# Mutating a nanobody against an Akkermansia thioredoxin domain-containing protein

The starting design was a 126-residue nanobody that sat against its target, a thioredoxin domain-containing protein from Akkermansia, through CDR2 and CDR3. All structures and binding effects here were computed, not measured.

Target: MKKLITLLTVCSLSVLSQAWADVKLPKGTFTTDRLEEALKTAREQKKPVAYLYTNTATTCPLASGASEGFLEAVGRRCVLVYLPVKDGKKSGVSDAVKTALKQGKYYPKLVLTDTDGGRAQCFTYEAYKADSKKTGREIKRQITALSKKQG

Starting nanobody: QVQLVESGGGLVQAGGSLRLSCAVSGRTSDINFMGWFRQAPGKEREFVATIRWDNGDTLYADSVKGRFTISRDTAKNMVFLQMNSLKIEDTALYYCAVSLTFAFQDAGPRGAYDYWGQGTQVTVSS

Predicted structure:
Amino acid sequence: MKKLITLLTVCSLSVLSQAWADVKLPKGTFTTDRLEEALKTAREQKKPVAYLYTNTATTCPLASGASEGFLEAVGRRCVLVYLPVKDGKKSGVSDAVKTALKQGKYYPKLVLTDTDGGRAQCFTYEAYKADSKKTGREIKRQITALSKKQG
Amino acid sequence: QVQLVESGGGLVQAGGSLRLSCAVSGRTSDINFMGWFRQAPGKEREFVATIRWDNGDTLYADSVKGRFTISRDTAKNMVFLQMNSLKIEDTALYYCAVSLTFAFQDAGPRGAYDYWGQGTQVTVSS
């Protein structure tokens, strides 16, 4: 209750972001029903995979802002997969990704993996809220590290 | 694949206490949250409390905060609801539920719980 009330209370003050609480996913974002296609694309393009665990229909400016911050940090450097919070069990993601998703209390979460789905690392809402610039730098550094992988 | 069996319901006087138990069996490795819900006659099912399985973090409905305590025993695969200072309004069928979600925002009142028990009746008399 406290966490839900806190999120709702904070999110009700959306004067600066009223009609823009929704998160707009980039074109080419894969959904969970296309996960195998996303993994094939990542291998073909030699790009890391980025899983964005969020609710795109949230009315919470803090949650939508963190989602947008994660998307900005990822840019076009990863194959992006959207994991909706409502259907997390239907995603078919690996055990490594599921384990990484257990970090943090809140959505959004960003999980980065290499092209084979290994080396999963989670970037949490809490980390972004504490220091969004540092979190963004760490995401970019990890993408660079995962992109340098040649098998 | 997950089975839930509630117990501990019964008749109790207002101001009294009761402890509900929920035994969990089956594929328990994916459990992330366990919660209690209740449904009074003629009303919709409402959220009571939830606990995060791996670290014990909790969330309560305002109507029970300070009176009810959710807890878990991971070694025995059990979750409990200690209900103190019971009111007539607490009379309901109480359900245990499991959620596989990864975030507290989806384990509360509007959360999607994946597996449910059959319920145990709590009746509070004046």
């Amino acid at each position: 209750m406290k966490k839900l009330i806190t999120l709702l209370t904070v999110c009700s003050l959306s004067v600066l972001s009223q009609a823009w609480a929704d998160v707009k996913l980039p074109k080419g974002t894969f959904t969970t029903d296309r996960l195998e296609e996303a993994l094939k694309t990542a291998r073909e393009q030699k790009k890391p995979v980025a899983y964005l665990y969020t609710n795109t229909a949230t009315t919470c400016p803090l949650a939508s802002g963190a989602s947008e911050g994660f998307l900005e940090a990822v840019g076009r450097r990863c194959v992006l997969v959207y994991l909706p919070v409502k259907d997390g069990k239907k995603s078919g993601v690996s055990d490594a990704v599921k384990t990484a998703l257990k970090q943090g209390k809140y959505y959004p979460k960003l999980v980065l993996t290499d092209t084979d789905g290994g080396r999963a690392q989670c970037f949490t809402y809490e980390a972004y809220k504490a220091d969004s610039k540092k979190t963004g730098r760490e995401i970019k550094r990890q993408i660079t590290a995962l992109s340098k992988k040649q098998g | 694949q997950v089975q839930l069996v509630e117990s501990g319901g019964g008749l109790v006087q207002a101001g009294g206490s009761l402890r509900l138990s929920c035994a969990v069996s089956g594929r328990t490795s994916d459990i992330n949250f366990m919660g209690w819900f209740r449904q009074a006659p003629g009303k919709e099912r409402e959220f009571v409390a939830t606990i995060r399985w791996d670290n014990g973090d909790t969330l309560y409905a305002d109507s029970v905060k300070g009176r009810f305590t959710i807890s878990r025993d991971t070694a025995k695969n059990m979750v409990f609801l200690q209900m103190n200072s019971l009111k007539i309004e607490d009379t309901a069928l109480y359900y245990c539920a499991v959620s596989l979600t990864f975030a507290f925002q989806d384990a509360g009142p509007r959360g999607a719980y994946d597996y449910w028990g059959q319920g145990t009746q709590v009746t509070v008399s004046s």

Numbering is sequential along each chain, with no antibody scheme. In CDR3, Phe102 lay against target Tyr53, Lys98, Leu101 and Lys102, its backbone hydrogen-bonding to Tyr53 and Lys109. Binder Ala103, Phe104 and Gln105 followed the target's Lys105–Tyr107 loop. In CDR2, Arg52 hydrogen-bonded to the target backbone and Asp57 formed a salt bridge with target Lys105. Each trial mutated the best nanobody so far, called the template.

Trial 1. All told, the variant with p.Asp54Leu and p.Gly108Leu was predicted to bind more weakly than the starting design. Binder Asp54 had grazed target Lys102, and Gly108 had no stable contact. The variant could not be placed reliably, leaving the loss unexplained.

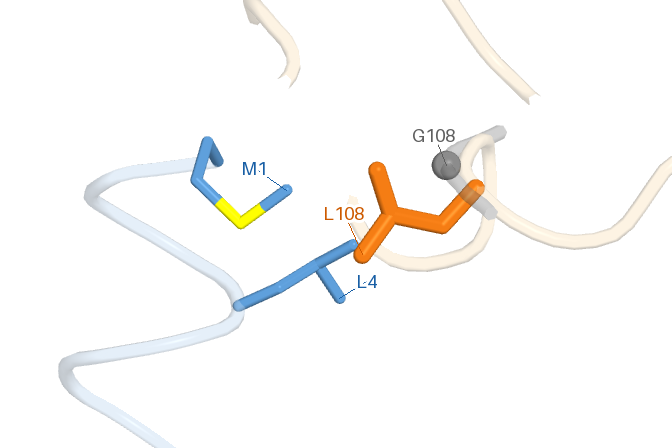
The p.Gly108Leu site overlaid on the earlier pose, with the old residue gray, the new one orange, and target Met1 and Leu4 blue. Throughout, dashed lines are the polar contacts of just the one model drawn; only those that persist from model to model count as bonds in the text.

Trial 2. The p.Leu100Glu variant was modelled as probably tighter than the template, and replaced it. Binder Leu100 had rested against target Lys89, whereas the glutamate found no lasting partner. The pose shifted, bringing binder Asp106 against target Lys86 and breaking the salt bridge from binder Asp114 to Lys89. Added negative charge may have suited this lysine-rich surface.

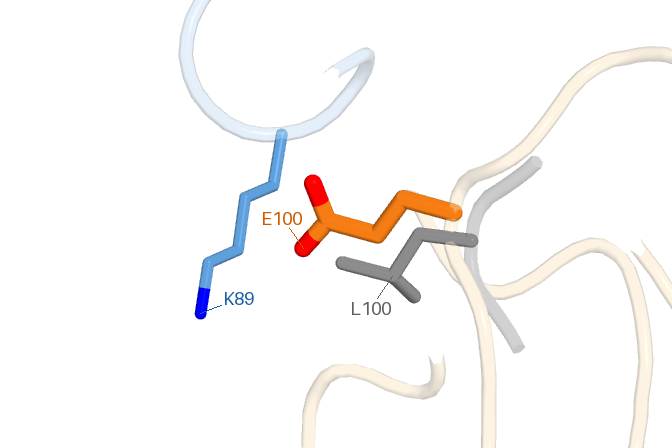
The p.Leu100Glu mutation with target Lys89.

Trial 3. When it came to p.Pro109Gln, predicted binding stayed about where it was, and the template was kept. Neither side chain engaged the target steadily from this CDR3 position.

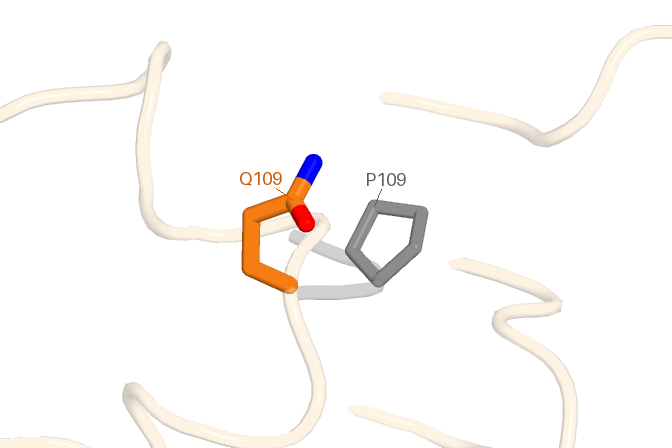
The p.Pro109Gln mutation, with no target residue near enough to draw.

Trial 4. With p.Asp54Gly and p.Asp57Lys engineered in, the nanobody was computed to be a far looser partner. In the template, these CDR2 aspartates had brushed target Lys102 and Lys105, respectively. No dependable pose emerged, but removing two acids and adding a base beside lysines was plausibly unfavorable.

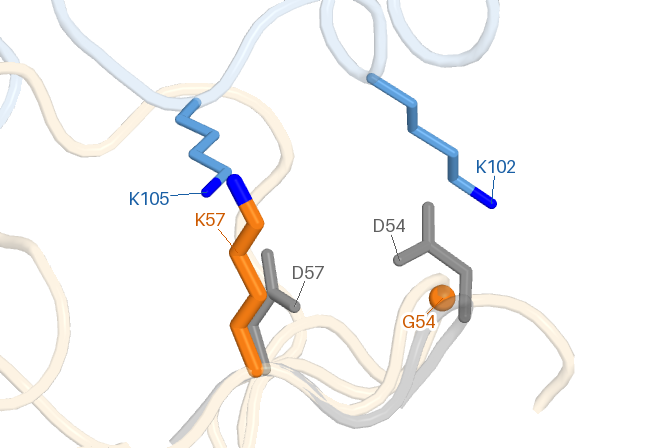
The p.Asp57Lys and p.Asp54Gly mutations overlaid on the earlier pose, with target Lys102 and Lys105.

Trial 5. Once p.Asp54His and p.Ala103Leu were made, the binder was expected to grip far more loosely than the template. Binder Asp54 had been peripheral, but Ala103 had nestled against target Tyr106 and Tyr107. Leucine may have been too bulky there, although the pose was uncertain and neither mutation was isolated.

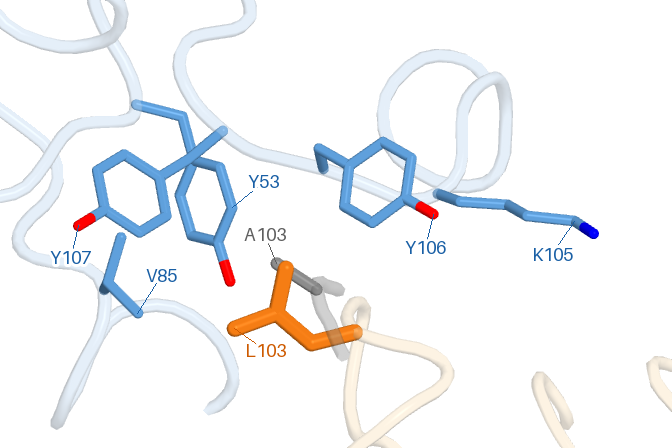
The p.Ala103Leu mutation with target Tyr53, Val85, Lys105, Tyr106 and Tyr107.

Trial 6. Once p.Asn55Asp and p.Thr101Ile were introduced, the modelled interaction strengthened, and both joined the template. Binder Asn55 had lacked a regular partner; Asp55 formed a salt bridge with target Lys105, against which binder Asp57 now packed. In CDR3, Ile101 gave up threonine's hydrogen bond to target Tyr53 and only skimmed Tyr53 and Val85. The new charge pair was an attractive explanation, but the two contributions could not be separated.

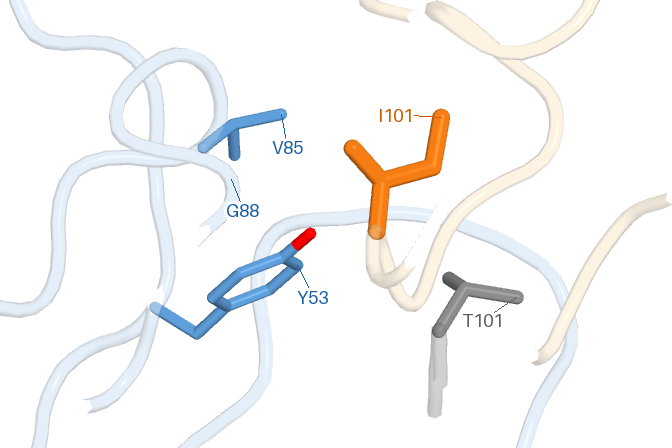
The p.Thr101Ile mutation with target Tyr53, Val85 and Gly88.

Trial 7. Overall, the p.Asp54Leu variant was predicted to bind much like the template, and was not adopted. Leucine, like aspartate, only just reached target Lys102, suggesting that this charge mattered little.

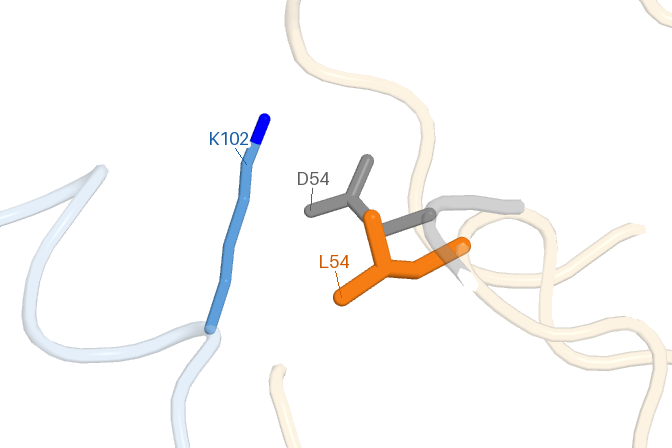
The p.Asp54Leu mutation with target Lys102.

Trial 8. The p.Asn32Asp variant was computed as probably far looser than the template. Asn32, in CDR1, had made only glancing contact with target Lys102, and the variant had no convincing pose. An acid near a lysine might have seemed promising, and the contacts did not explain the loss.

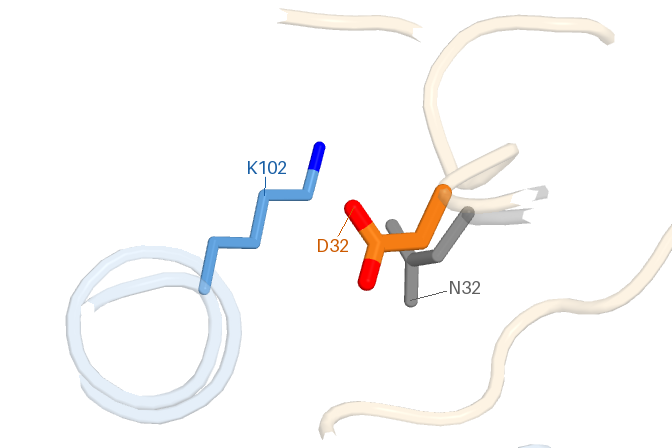
The p.Asn32Asp mutation with target Lys102.

Trial 9. As for p.Gly111Glu, modelled binding hardly moved, and the template stood. This CDR3 position had no persistent target contact before or after, so extra negative charge was apparently not enough in itself.

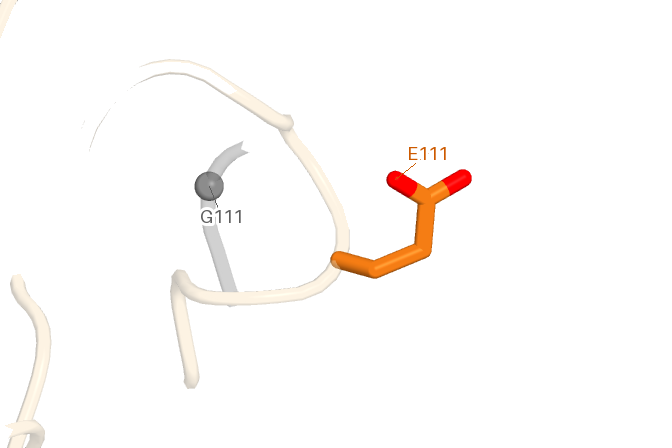
The p.Gly111Glu site, with the old binder overlaid on the new pose and no target residue within drawing range.

Trial 10. Carrying p.Asn32Asp and p.Phe102Gln, the nanobody was predicted to be a far looser partner. Binder Phe102 had packed among target Tyr53, Leu101 and lysines 90, 98 and 102, whose hydrocarbon stems can cradle a ring. The variant could not be positioned with confidence. Polar glutamine seemed a poor substitute, but p.Asn32Asp alone had already been very costly.

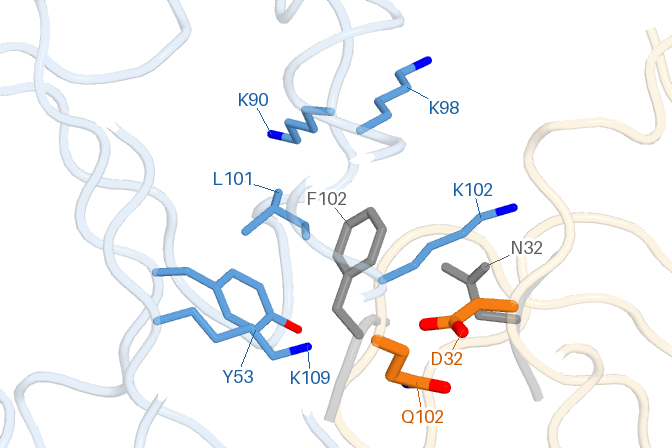
The p.Phe102Gln and p.Asn32Asp mutations with target Tyr53, Lys90, Lys98, Leu101, Lys102 and Lys109.

Trial 11. After p.Phe102Tyr and p.Gln105Ile were made, the computed grip was far looser than the template's. Binder Gln105 had lain against target Tyr106 and Tyr107 and hydrogen-bonded to the Tyr107 backbone. Isoleucine's side chain cannot make that bond, and a hydroxyl may have crowded the ring's site, but no reliable pose distinguished these possibilities.

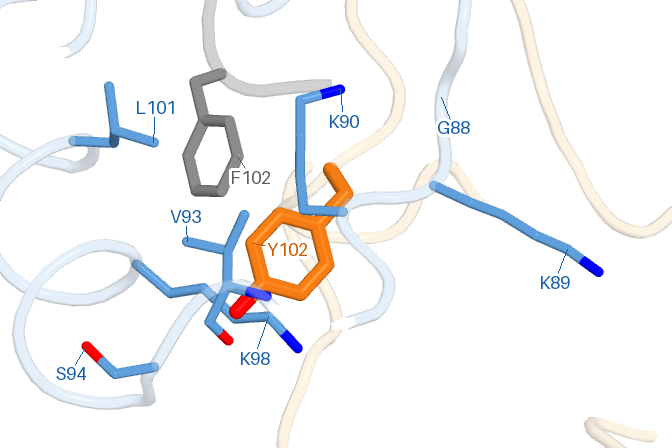
The p.Phe102Tyr mutation overlaid on the earlier pose, with target residues including Lys90, Val93, Lys98 and Leu101.

Trial 12. On introducing p.Asp57Glu and p.Phe102Ser, the predicted interaction weakened sharply. Glutamate kept the charge that had paired with target Lys105 but lengthened its reach, while serine removed the aromatic ring. Lost packing seemed the likelier cause, though the mutations came together and the pose was unresolved.

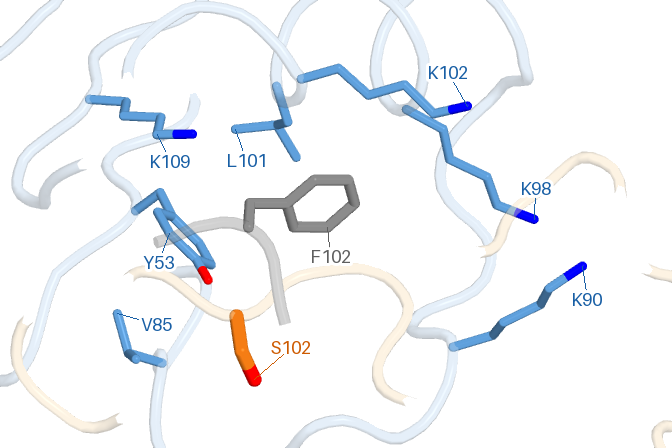
The p.Phe102Ser mutation with target residues including Tyr53, Lys98, Leu101 and Lys102.

Trial 13. All told, the variant with p.Ser29Tyr and p.Arg52Phe was expected to bind far more weakly. Ser29, in CDR1, had scarcely met target Lys102, whereas binder Arg52 had hydrogen-bonded to the backbone of target Lys102 and Gly104. Phenylalanine's ring offers no such donors, a possible reason for the loss, though no trustworthy pose was obtained.

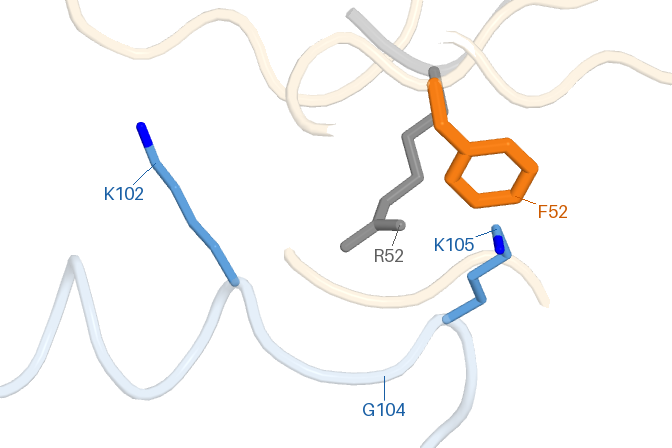
The p.Arg52Phe mutation with target Lys102, Gly104 and Lys105.

Trial 14. The pairing of p.Asp54Leu and p.Pro109Gln was modelled as probably far tighter, and became the template. Binder Leu54 still only grazed target Lys102, but Gln109 hydrogen-bonded to target Lys86, where proline had held no stable contact. Each mutation had been roughly neutral alone, p.Pro109Gln on an earlier template, so the gain apparently depended on their combination or on the mutations adopted in between.

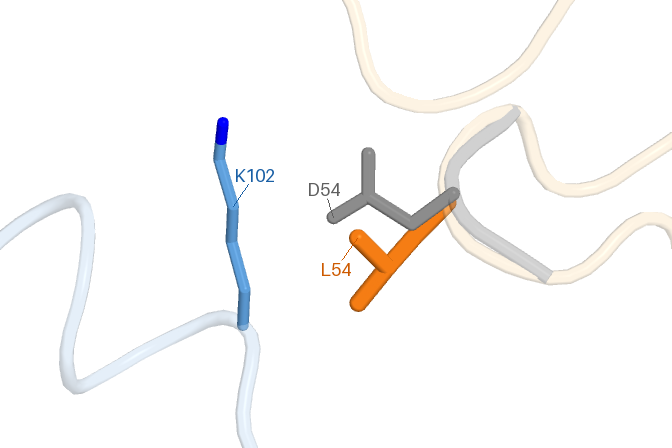
The p.Asp54Leu site beside target Lys102.

Trial 15. When it came to p.Arg52Trp and p.Gln105Leu, predicted binding got much worse. Both original residues had combined packing with hydrogen bonds to the target backbone. Their more hydrophobic replacements probably could not reproduce those bonds, although the variant's placement remained uncertain.

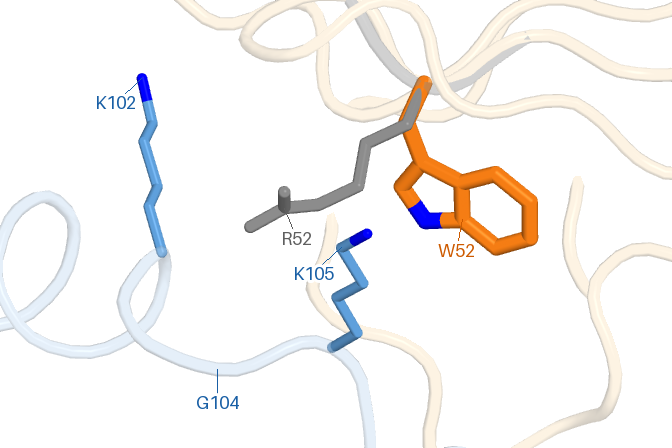
The p.Arg52Trp mutation overlaid on the earlier pose, with target Lys102, Gly104 and Lys105.

Trial 16. With p.Ser29Glu and p.Asn32Asp built in, the nanobody was computed to be a looser partner. Both CDR1 positions engaged target Lys102 more closely, Glu29 through a backbone hydrogen bond and Asp32 through packing. The pose shifted, adding salt bridges from binder Arg27 and Glu100 to target Asp95 and Lys98, respectively. However, binder Arg52 lost its bond to target Gly104 and sat near the like-charged Lys105, while binder Phe102 left target Tyr53 and Lys90. These central losses seemingly outweighed the gains.

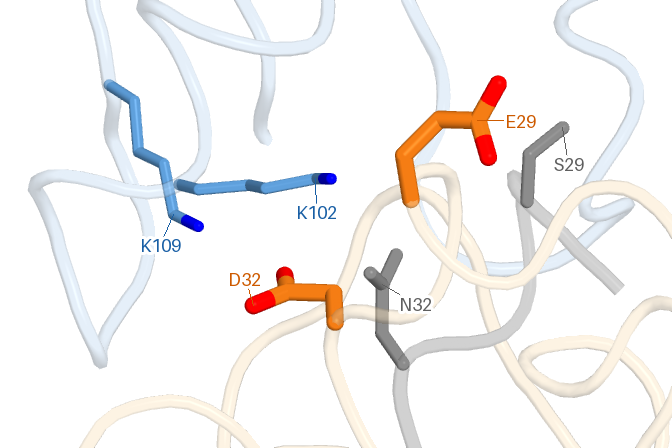
The p.Asn32Asp and p.Ser29Glu mutations with target Lys102 and Lys109.

Trial 17. Once p.Asp55Tyr and p.Asp106Glu were made, the binder was expected to grip more loosely than the template. Tyr55 traded the salt bridge to target Lys105 for faint contact with Lys102 and Gln103. Binder residue 106 moved from target Val85 to Lys86 and hydrogen-bonded to target Asn55. Binder Leu54 settled against target Lys102, but Arg52 lost its bond to that backbone. The disrupted polar contacts of CDR2 may have been responsible.

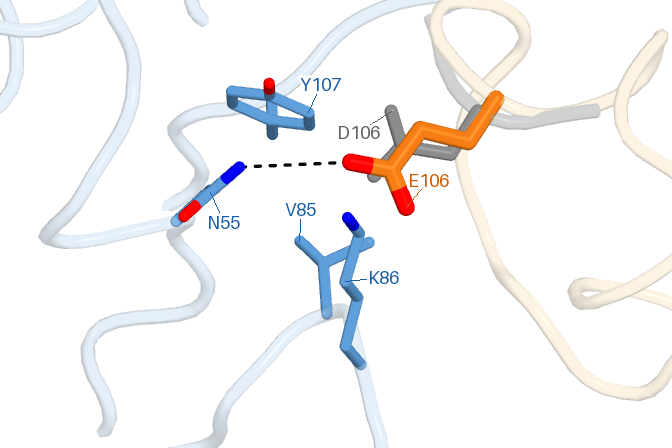
The p.Asp106Glu mutation with target Asn55, Val85, Lys86 and Tyr107.

Trial 18. Once p.Asn32Ser and p.Ala103Gly were introduced, the modelled interaction weakened greatly. Binder Ser32 lost the light touch on target Lys102, and Gly103 merely skimmed target Lys105, Tyr106 and Tyr107. Removing alanine's methyl probably cost packing against the tyrosines and loosened the loop, though position 32 may have contributed.

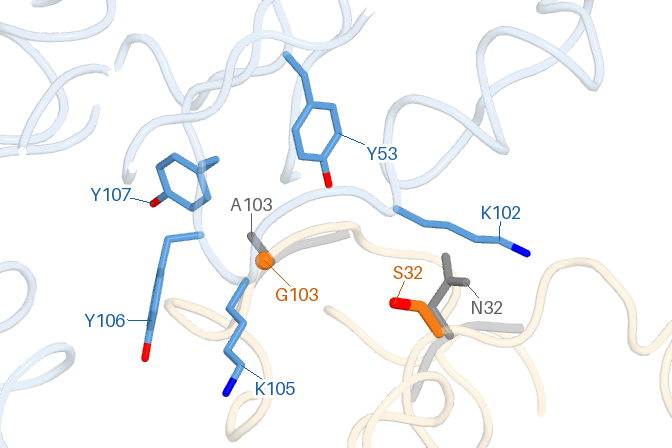
The p.Ala103Gly and p.Asn32Ser mutations with target Tyr53, Lys102, Lys105, Tyr106 and Tyr107.

The best design came from trial 14 and was predicted to bind far better than the start, with a confidently modelled interface. It carried p.Asp54Leu, p.Asn55Asp, p.Leu100Glu, p.Thr101Ile and p.Pro109Gln.

Final nanobody: QVQLVESGGGLVQAGGSLRLSCAVSGRTSDINFMGWFRQAPGKEREFVATIRWLDGDTLYADSVKGRFTISRDTAKNMVFLQMNSLKIEDTALYYCAVSEIFAFQDAGQRGAYDYWGQGTQVTVSS

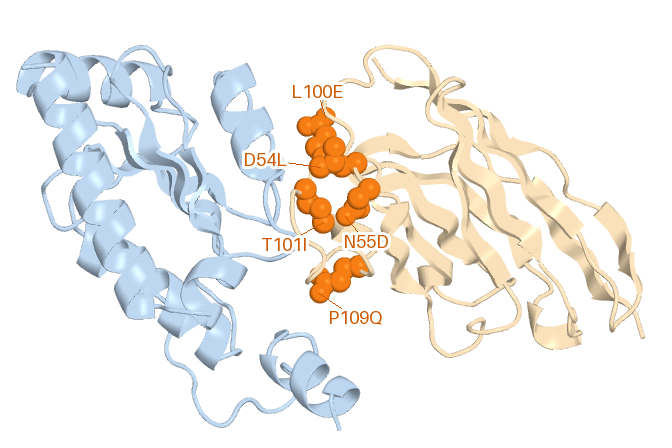
The whole final complex, with the target pale blue, the binder pale orange and side chains that differ from the start as orange spheres.

Against this target, the predictions favored a CDR3 with phenylalanine at 102 among target Tyr53, Leu101 and the lysine stems, and a small alanine at 103 against target Tyr106 and Tyr107. Binder Phe104 paired backbone to backbone with target Lys105, and a polar glutamine at 105 bonded to the same loop. In CDR2, they favored arginine at 52 as a donor to the target backbone, with aspartates at 55 and 57 around target Lys105. At the edges, binder Asp30 paired with target Lys98, Asp106 rested on target Val85, and Gln109, adopted alongside Leu54, reached target Lys86.

Negative charge was favored only in particular places: it helped at binder position 100, changed little at 111 and was strongly disfavored at 32. The predictions also argued against replacing binder Arg52, Asp57, Phe102, Ala103 or Gln105, although each was only ever mutated together with a second residue.